# Designing a nanobody against a cupin domain-containing protein

The target is a cupin domain-containing protein from uncultured Mucilaginibacter sp.

Target sequence: MALNINNLPEINKNSDADSWLTCVKHLIPTDIEDFTLKLLRKYHGVTQMLVISKIDVPDESHEDVLESLLILKGSCRCTIGGKAVVLKEGDYIDIPLHVQHNVKVLTPYVVAILQHKAVA

Starting nanobody, numbered sequentially along the chain: EVQLQASGGGLVQAGGSLRLSCAASGSIRLILISAWYRQSPGKERELVAKSFGGKTKYADSVKGRFTISNDAAKNTVDLQMNSLKPEDTAVYYCNAKVLVYDDGVLVELDVWGQGTQVTVSS

Structure prediction before any mutation:
């Protein structure tokens, strides 16, 4: 989902959160840690986070947030409810509530936008 | 509040075994990385074993003798130490990188436990 700058609710966040590509390019360090999580934006029960990971993420499920992933660099295998899909740059996936899922990193590291939307 | 509690240290003869346990408490969403470090008097704290992403890493001095394992049901990280040597004498510390929710926001925390003394006699 692309951000719409004209519909953003907070005026103090206009440059750093206007474009994931702009924010991410300056946030990817040359020395990649095993796992990095950075909050990019929070609004109306939605959080958008930058994830940079060299390591796999073990099985989990979400009971109260809808999770989405947008791959910006690298590739990973996302297994959702026992069905695996390989995600590459530009790929997007929604993870349903109450379904076990995991992520295996296939490249030296992966960069993604992780979005959590609270369910009311 | 996330806290780590290390236990299982003690005195053991060379060639013996000990199992250290690190129990995590608090509202933890996910444990990403678990590790054991040790520190001998007058030396820097050094990594002993690390568990991350289904992989493990060991210091060369303990490979083949120590095994790190996780128990998700008990929320513990254990270090099985076999064929102990006097050089393994140290204070052992557990460490974890975890994810928690803080007021609806996912954040990562780097948490350390209290040390537990391991003494290996000749």

Every structure and binding outcome here is a prediction from a computed model of the interface, not a measurement.

## Round 1

Problem: What happens when the starting nanobody receives I33E in CDR1 and Y101S in CDR3?

Solution: Predicted binding is greatly reduced, so the starting design remains the current lead. I33 originally rests against target D34 and I55, and Y101 hydrogen-bonds to target H116. The mutant cannot be placed reliably. A glutamate beside D34 may be repelled and serine may be too short, but either mutation could be responsible.

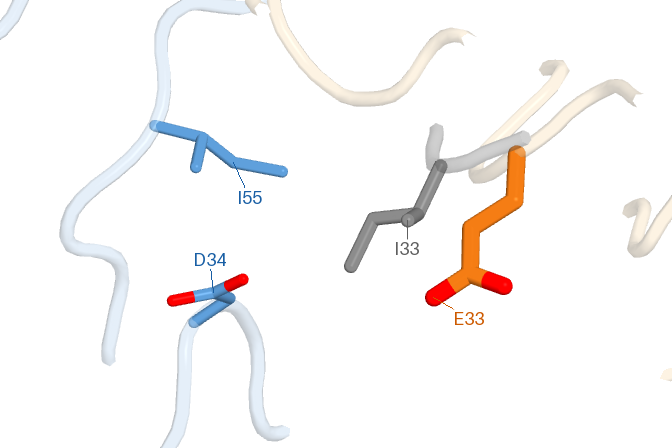
I33E beside target D34 and I55, with the old side chain gray, the new one orange and target residues blue. Throughout, dashed lines are the polar contacts of just the one model drawn; the description keeps to bonds found in a majority of the models.

## Round 2

Problem: How does the nanobody fare with L32N in CDR1 and V107L in CDR3?

Solution: It is far less likely to bind, by the model, and both mutations are dropped. Before the change, L32 lies against target F35, while V107 only grazes target L37. No dependable complex emerges afterward. Polar asparagine plausibly suits an aromatic neighbor poorly, although V107L may contribute.

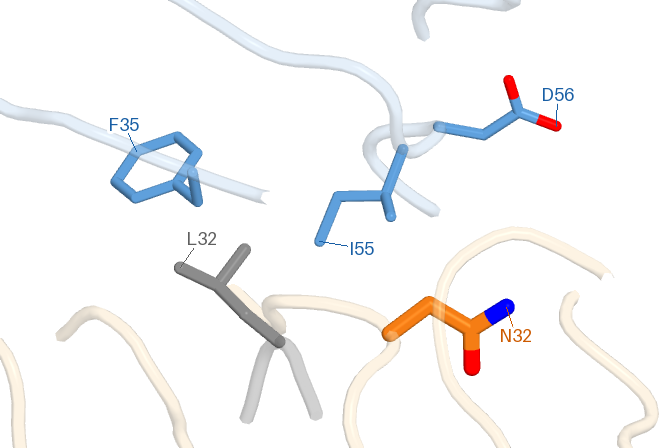
L32N with target F35, I55 and D56.

## Round 3

Problem: What does E108M in CDR3 do?

Solution: Predicted binding is improved, and this design becomes the current lead. The glutamate's hydrogen bond to the backbone of target L37 gives way to light methionine contact with target F35 and L37. Binder R29 also loses its salt bridge to target E60. These contacts alone hardly explain the gain, though a nonpolar side chain may suit this hydrophobic strand better than a charge.

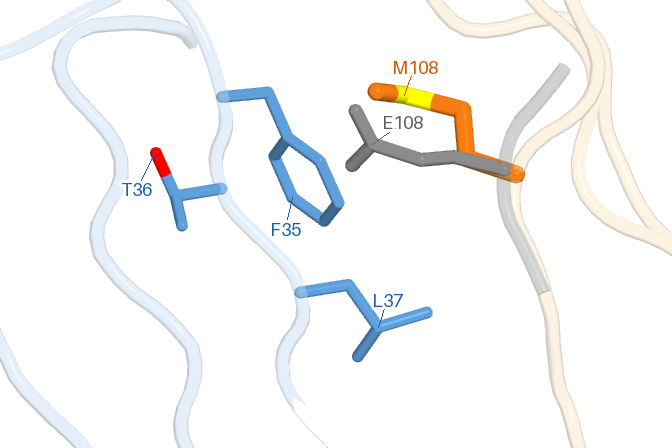
E108M with target F35, T36 and L37.

## Round 4

Problem: With M108 in place, what follows from R29H in CDR1?

Solution: The nanobody is more likely to bind, by the model, so H29 joins M108 in the current lead. Arginine's salt bridge, by now with target D64, is replaced by a histidine hydrogen bond to target E60. Binder Y101 loses its hydrogen bond to target H116. The compact ring may fit this acidic loop better than long, flexible arginine.

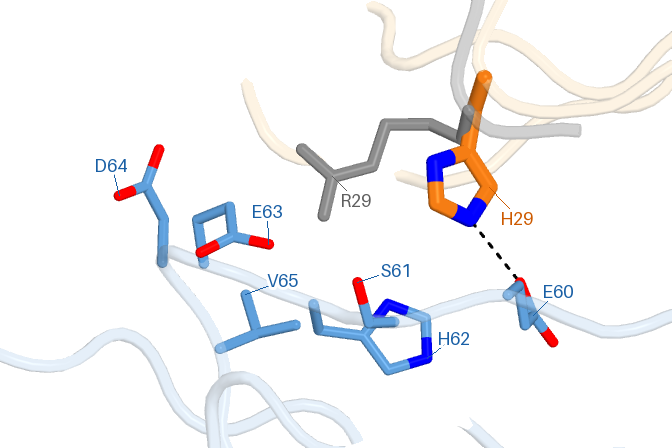
R29H beside the target segment from E60 to V65.

## Round 5

Problem: What is the effect of L30E, one position along?

Solution: Predicted binding is sharply reduced, and L30 stays. Leucine sits against target P58, whereas the glutamate variant finds no convincing pose. The mutation probably sacrifices nonpolar contact while bringing negative charge toward target D59 and E60.

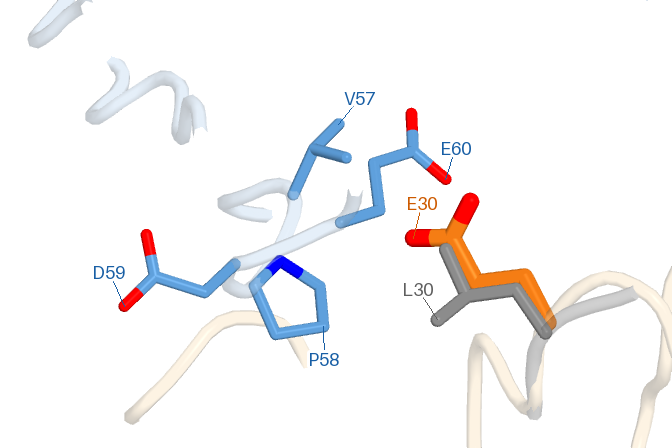
L30E with target V57, P58, D59 and E60.

## Round 6

Problem: How does M108G in CDR3 compare with the current lead?

Solution: It is less likely to bind, by the model, and M108 is kept. In the current lead, methionine packs against target F35, while glycine merely brushes target L37. A new contact between binder L30 and target E60 evidently does not compensate, suggesting that methionine contributes useful nonpolar surface.

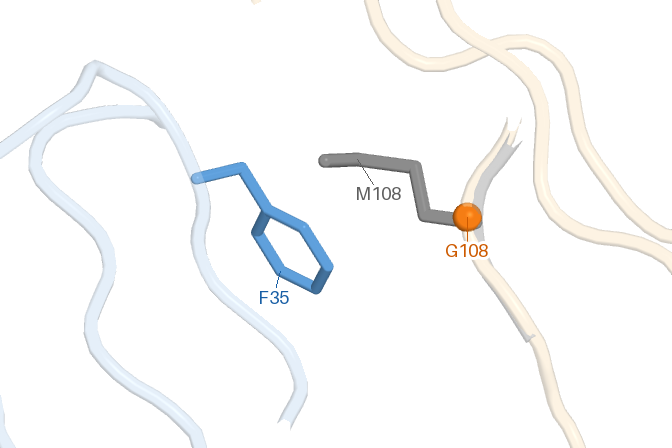
M108G beside target F35.

## Round 7

Problem: Where does L99A in CDR3 leave the design?

Solution: Predicted binding is reduced, so L99 remains. Leucine only skims target F35 and L37, and alanine makes no lasting contact. Binder L30 gains packing on target E60, and binder M108 on target L37, yet the design still slips. Leucine may help support CDR3, which its sparse target contacts would not reveal.

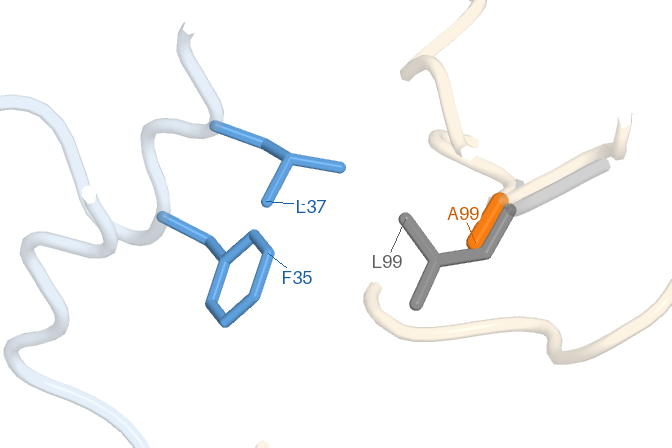
L99A with target F35 and L37.

## Round 8

Problem: What comes of pairing H29R in CDR1 with D103S in CDR3?

Solution: The pair makes the nanobody less likely to bind, by the model, and is discarded. Histidine's hydrogen bond to target E60 becomes glancing arginine contact with target E60 and D64. S103 keeps the backbone hydrogen bond to target K42 but loses aspartate's salt bridge. Binder L30 gains contact with target E60, and binder Y101 regains its bond to target H116. The decline agrees with round 4's preference for histidine, but D103S may share the blame.

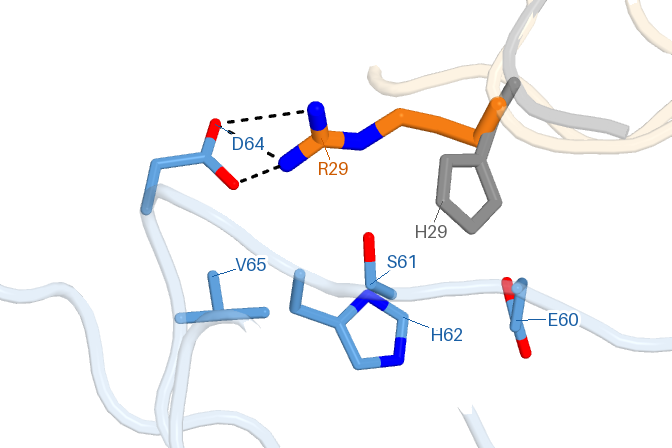
H29R with target E60, S61, H62, D64 and V65.

## Round 9

Problem: What happens with L32Y in CDR1 and M108N in CDR3?

Solution: Predicted binding is heavily reduced, leaving the current lead in place. Both original side chains press against target F35, and the mutant has no trustworthy pose. Tyrosine may be too bulky, asparagine too polar, or both.

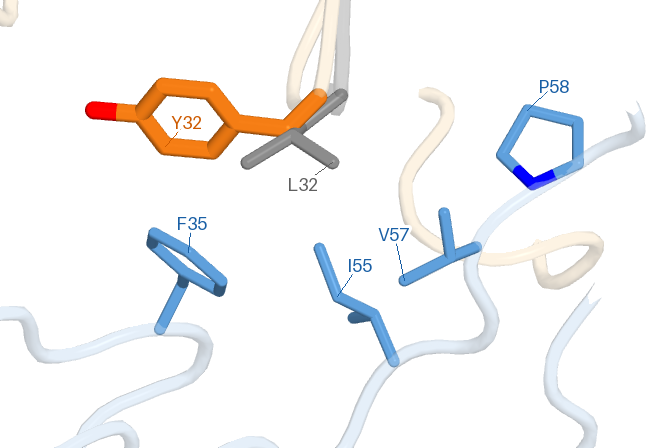
L32Y with target F35, I55, V57 and P58.

## Round 10

Problem: What does F52Y in CDR2 do?

Solution: Predicted binding is essentially unchanged, and the current lead keeps F52. Either ring rests on target I55, so the added hydroxyl appears to bring neither benefit nor penalty.

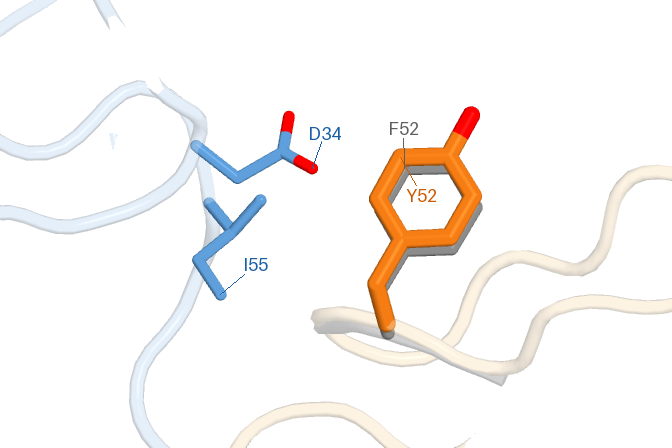
F52Y with target D34 and I55.

## Round 11

Problem: How does the design respond to L106N in CDR3?

Solution: It becomes much less likely to bind, by the model, so L106 stays. Leucine touches target L37 and M49, but asparagine retains only M49. Binder Y101 also loses its packing on target H116, and binder V105 on target L39. A polar amide on this hydrophobic surface seems to unsettle the surrounding loop.

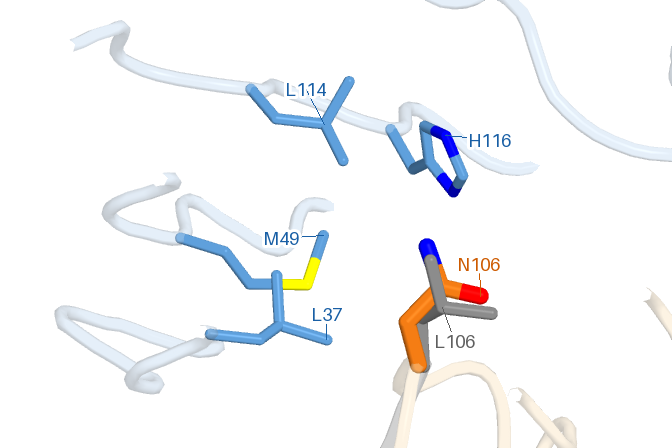
L106N with target L37, M49, L114 and H116.

## Round 12

Problem: What results from F52A in CDR2 together with D103L in CDR3?

Solution: Predicted binding is improved, and both mutations enter the current lead. Alanine still reaches target I55, so that contact needs no aromatic ring. L103 preserves the backbone hydrogen bond to target K42 while giving up the salt bridge. The contacts offer no clear reason for the gain, and neither mutation can be credited alone.

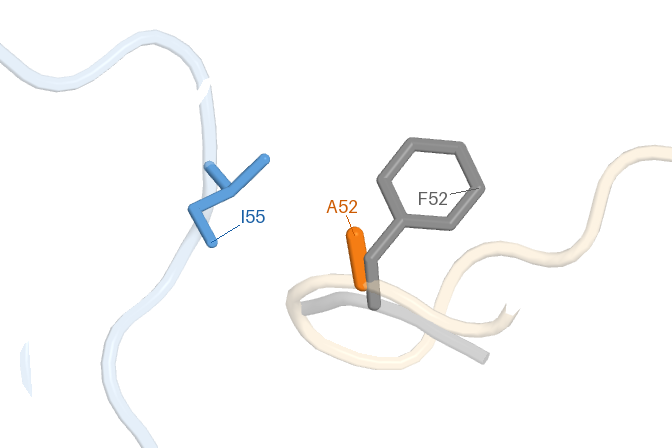
F52A beside target I55.

## Round 13

Problem: Next to the new A52, what is the effect of G53D?

Solution: The model makes this nanobody far less likely to bind, and G53 is retained. Glycine lightly touches target I55 and D56. Aspartate presses against D56, bringing two negative charges together, and their repulsion is the likely cost.

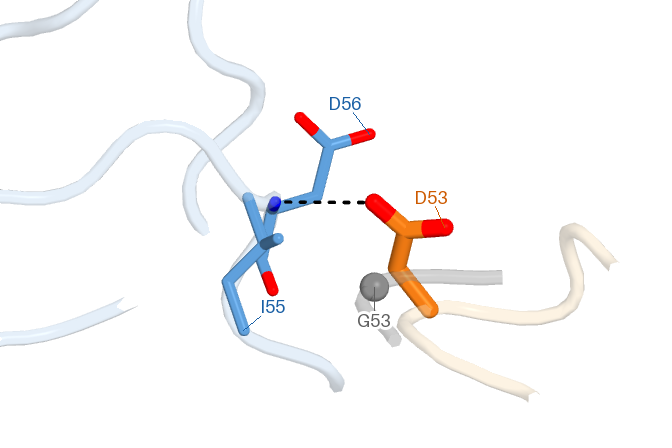
G53D with target I55 and D56.

## Round 14

Problem: How does L32F in CDR1 fare on its own?

Solution: Predicted binding is greatly reduced, so L32 stays. Leucine contacts target F35, while phenylalanine reaches F35 plus target I55, V57 and P58. The added contacts do not account for the loss, though the larger ring may crowd the site. Crowding could also apply to tyrosine in round 9.

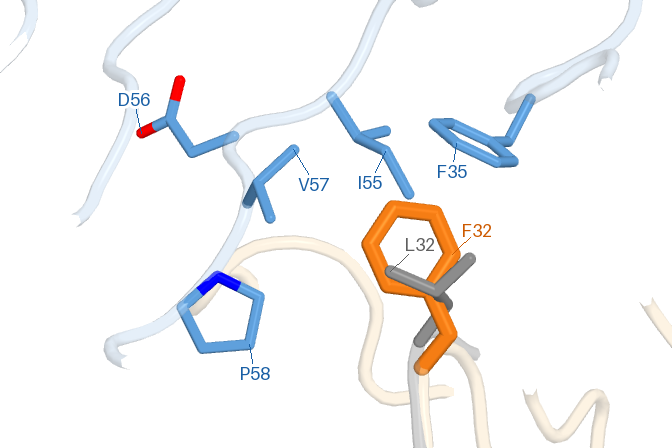
L32F with target F35 and the loop from I55 to P58.

## Round 15

Problem: What follows from H29Q in CDR1 and L106Y in CDR3?

Solution: This design is less likely to bind, by the model, and neither mutation is kept. Glutamine retains the hydrogen bond to target E60 and adds others to target H62 and the backbone of target S61. Leucine, here against target L37 and H116, gives way to a tyrosine that contacts target M49, L114 and H116 and hydrogen-bonds to E60. Losing L37 may outweigh the new bonds, but the two mutations' effects cannot be separated.

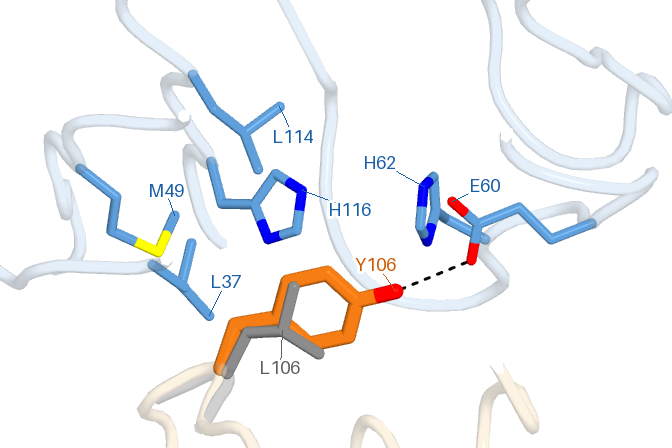
L106Y with target L37, M49, E60, H62, L114 and H116.

## The overall lead

The best design comes from round 12 and carries R29H, F52A, D103L and E108M. Its predicted binding is greatly improved over the start, and its interface is modeled with confidence.

Final sequence: EVQLQASGGGLVQAGGSLRLSCAASGSIHLILISAWYRQSPGKERELVAKSAGGKTKYADSVKGRFTISNDAAKNTVDLQMNSLKPEDTAVYYCNAKVLVYDLGVLVMLDVWGQGTQVTVSS

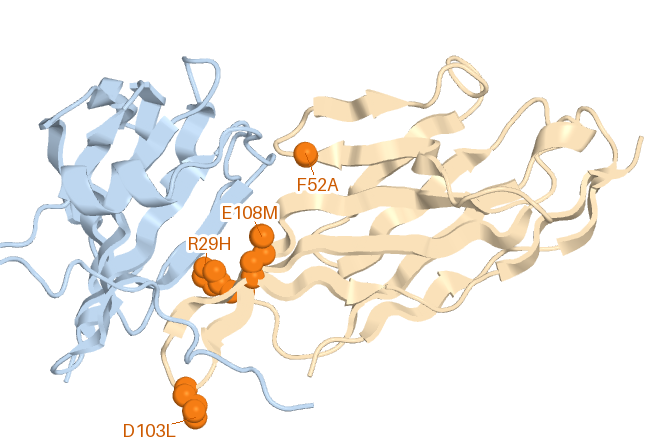
The final complex, with the target pale blue, the binder pale orange and side chains that differ from the start as orange spheres.

## What this target wants

The predictions favor medium-sized nonpolar side chains on the target's hydrophobic strands. Binder L32 and M108 cover target F35, binder L106 meets target L37 and H116, and binder V105 lies on target L39 and K42. Binder L99 is worth keeping despite its slight contact.

Along the target's loops, the models favor binder L30 against P58, binder I33 against D34 and I55, and histidine over arginine at binder position 29, bonding to E60. Binder K50 pairs with target D34 and Y101 meets target H62 and H116, though neither is tested alone. Positions 52 and 103 appear more forgiving: alanine suffices against target I55, and the hydrogen bond to target K42 comes from the backbone.

The predictions argue against acidic side chains at binder positions 30 and 53, near the target's acidic loop, and against asparagine at 106, glycine at 108 or an aromatic ring at 32. They favor side chains that match their surroundings in size and chemistry over those that simply add contacts.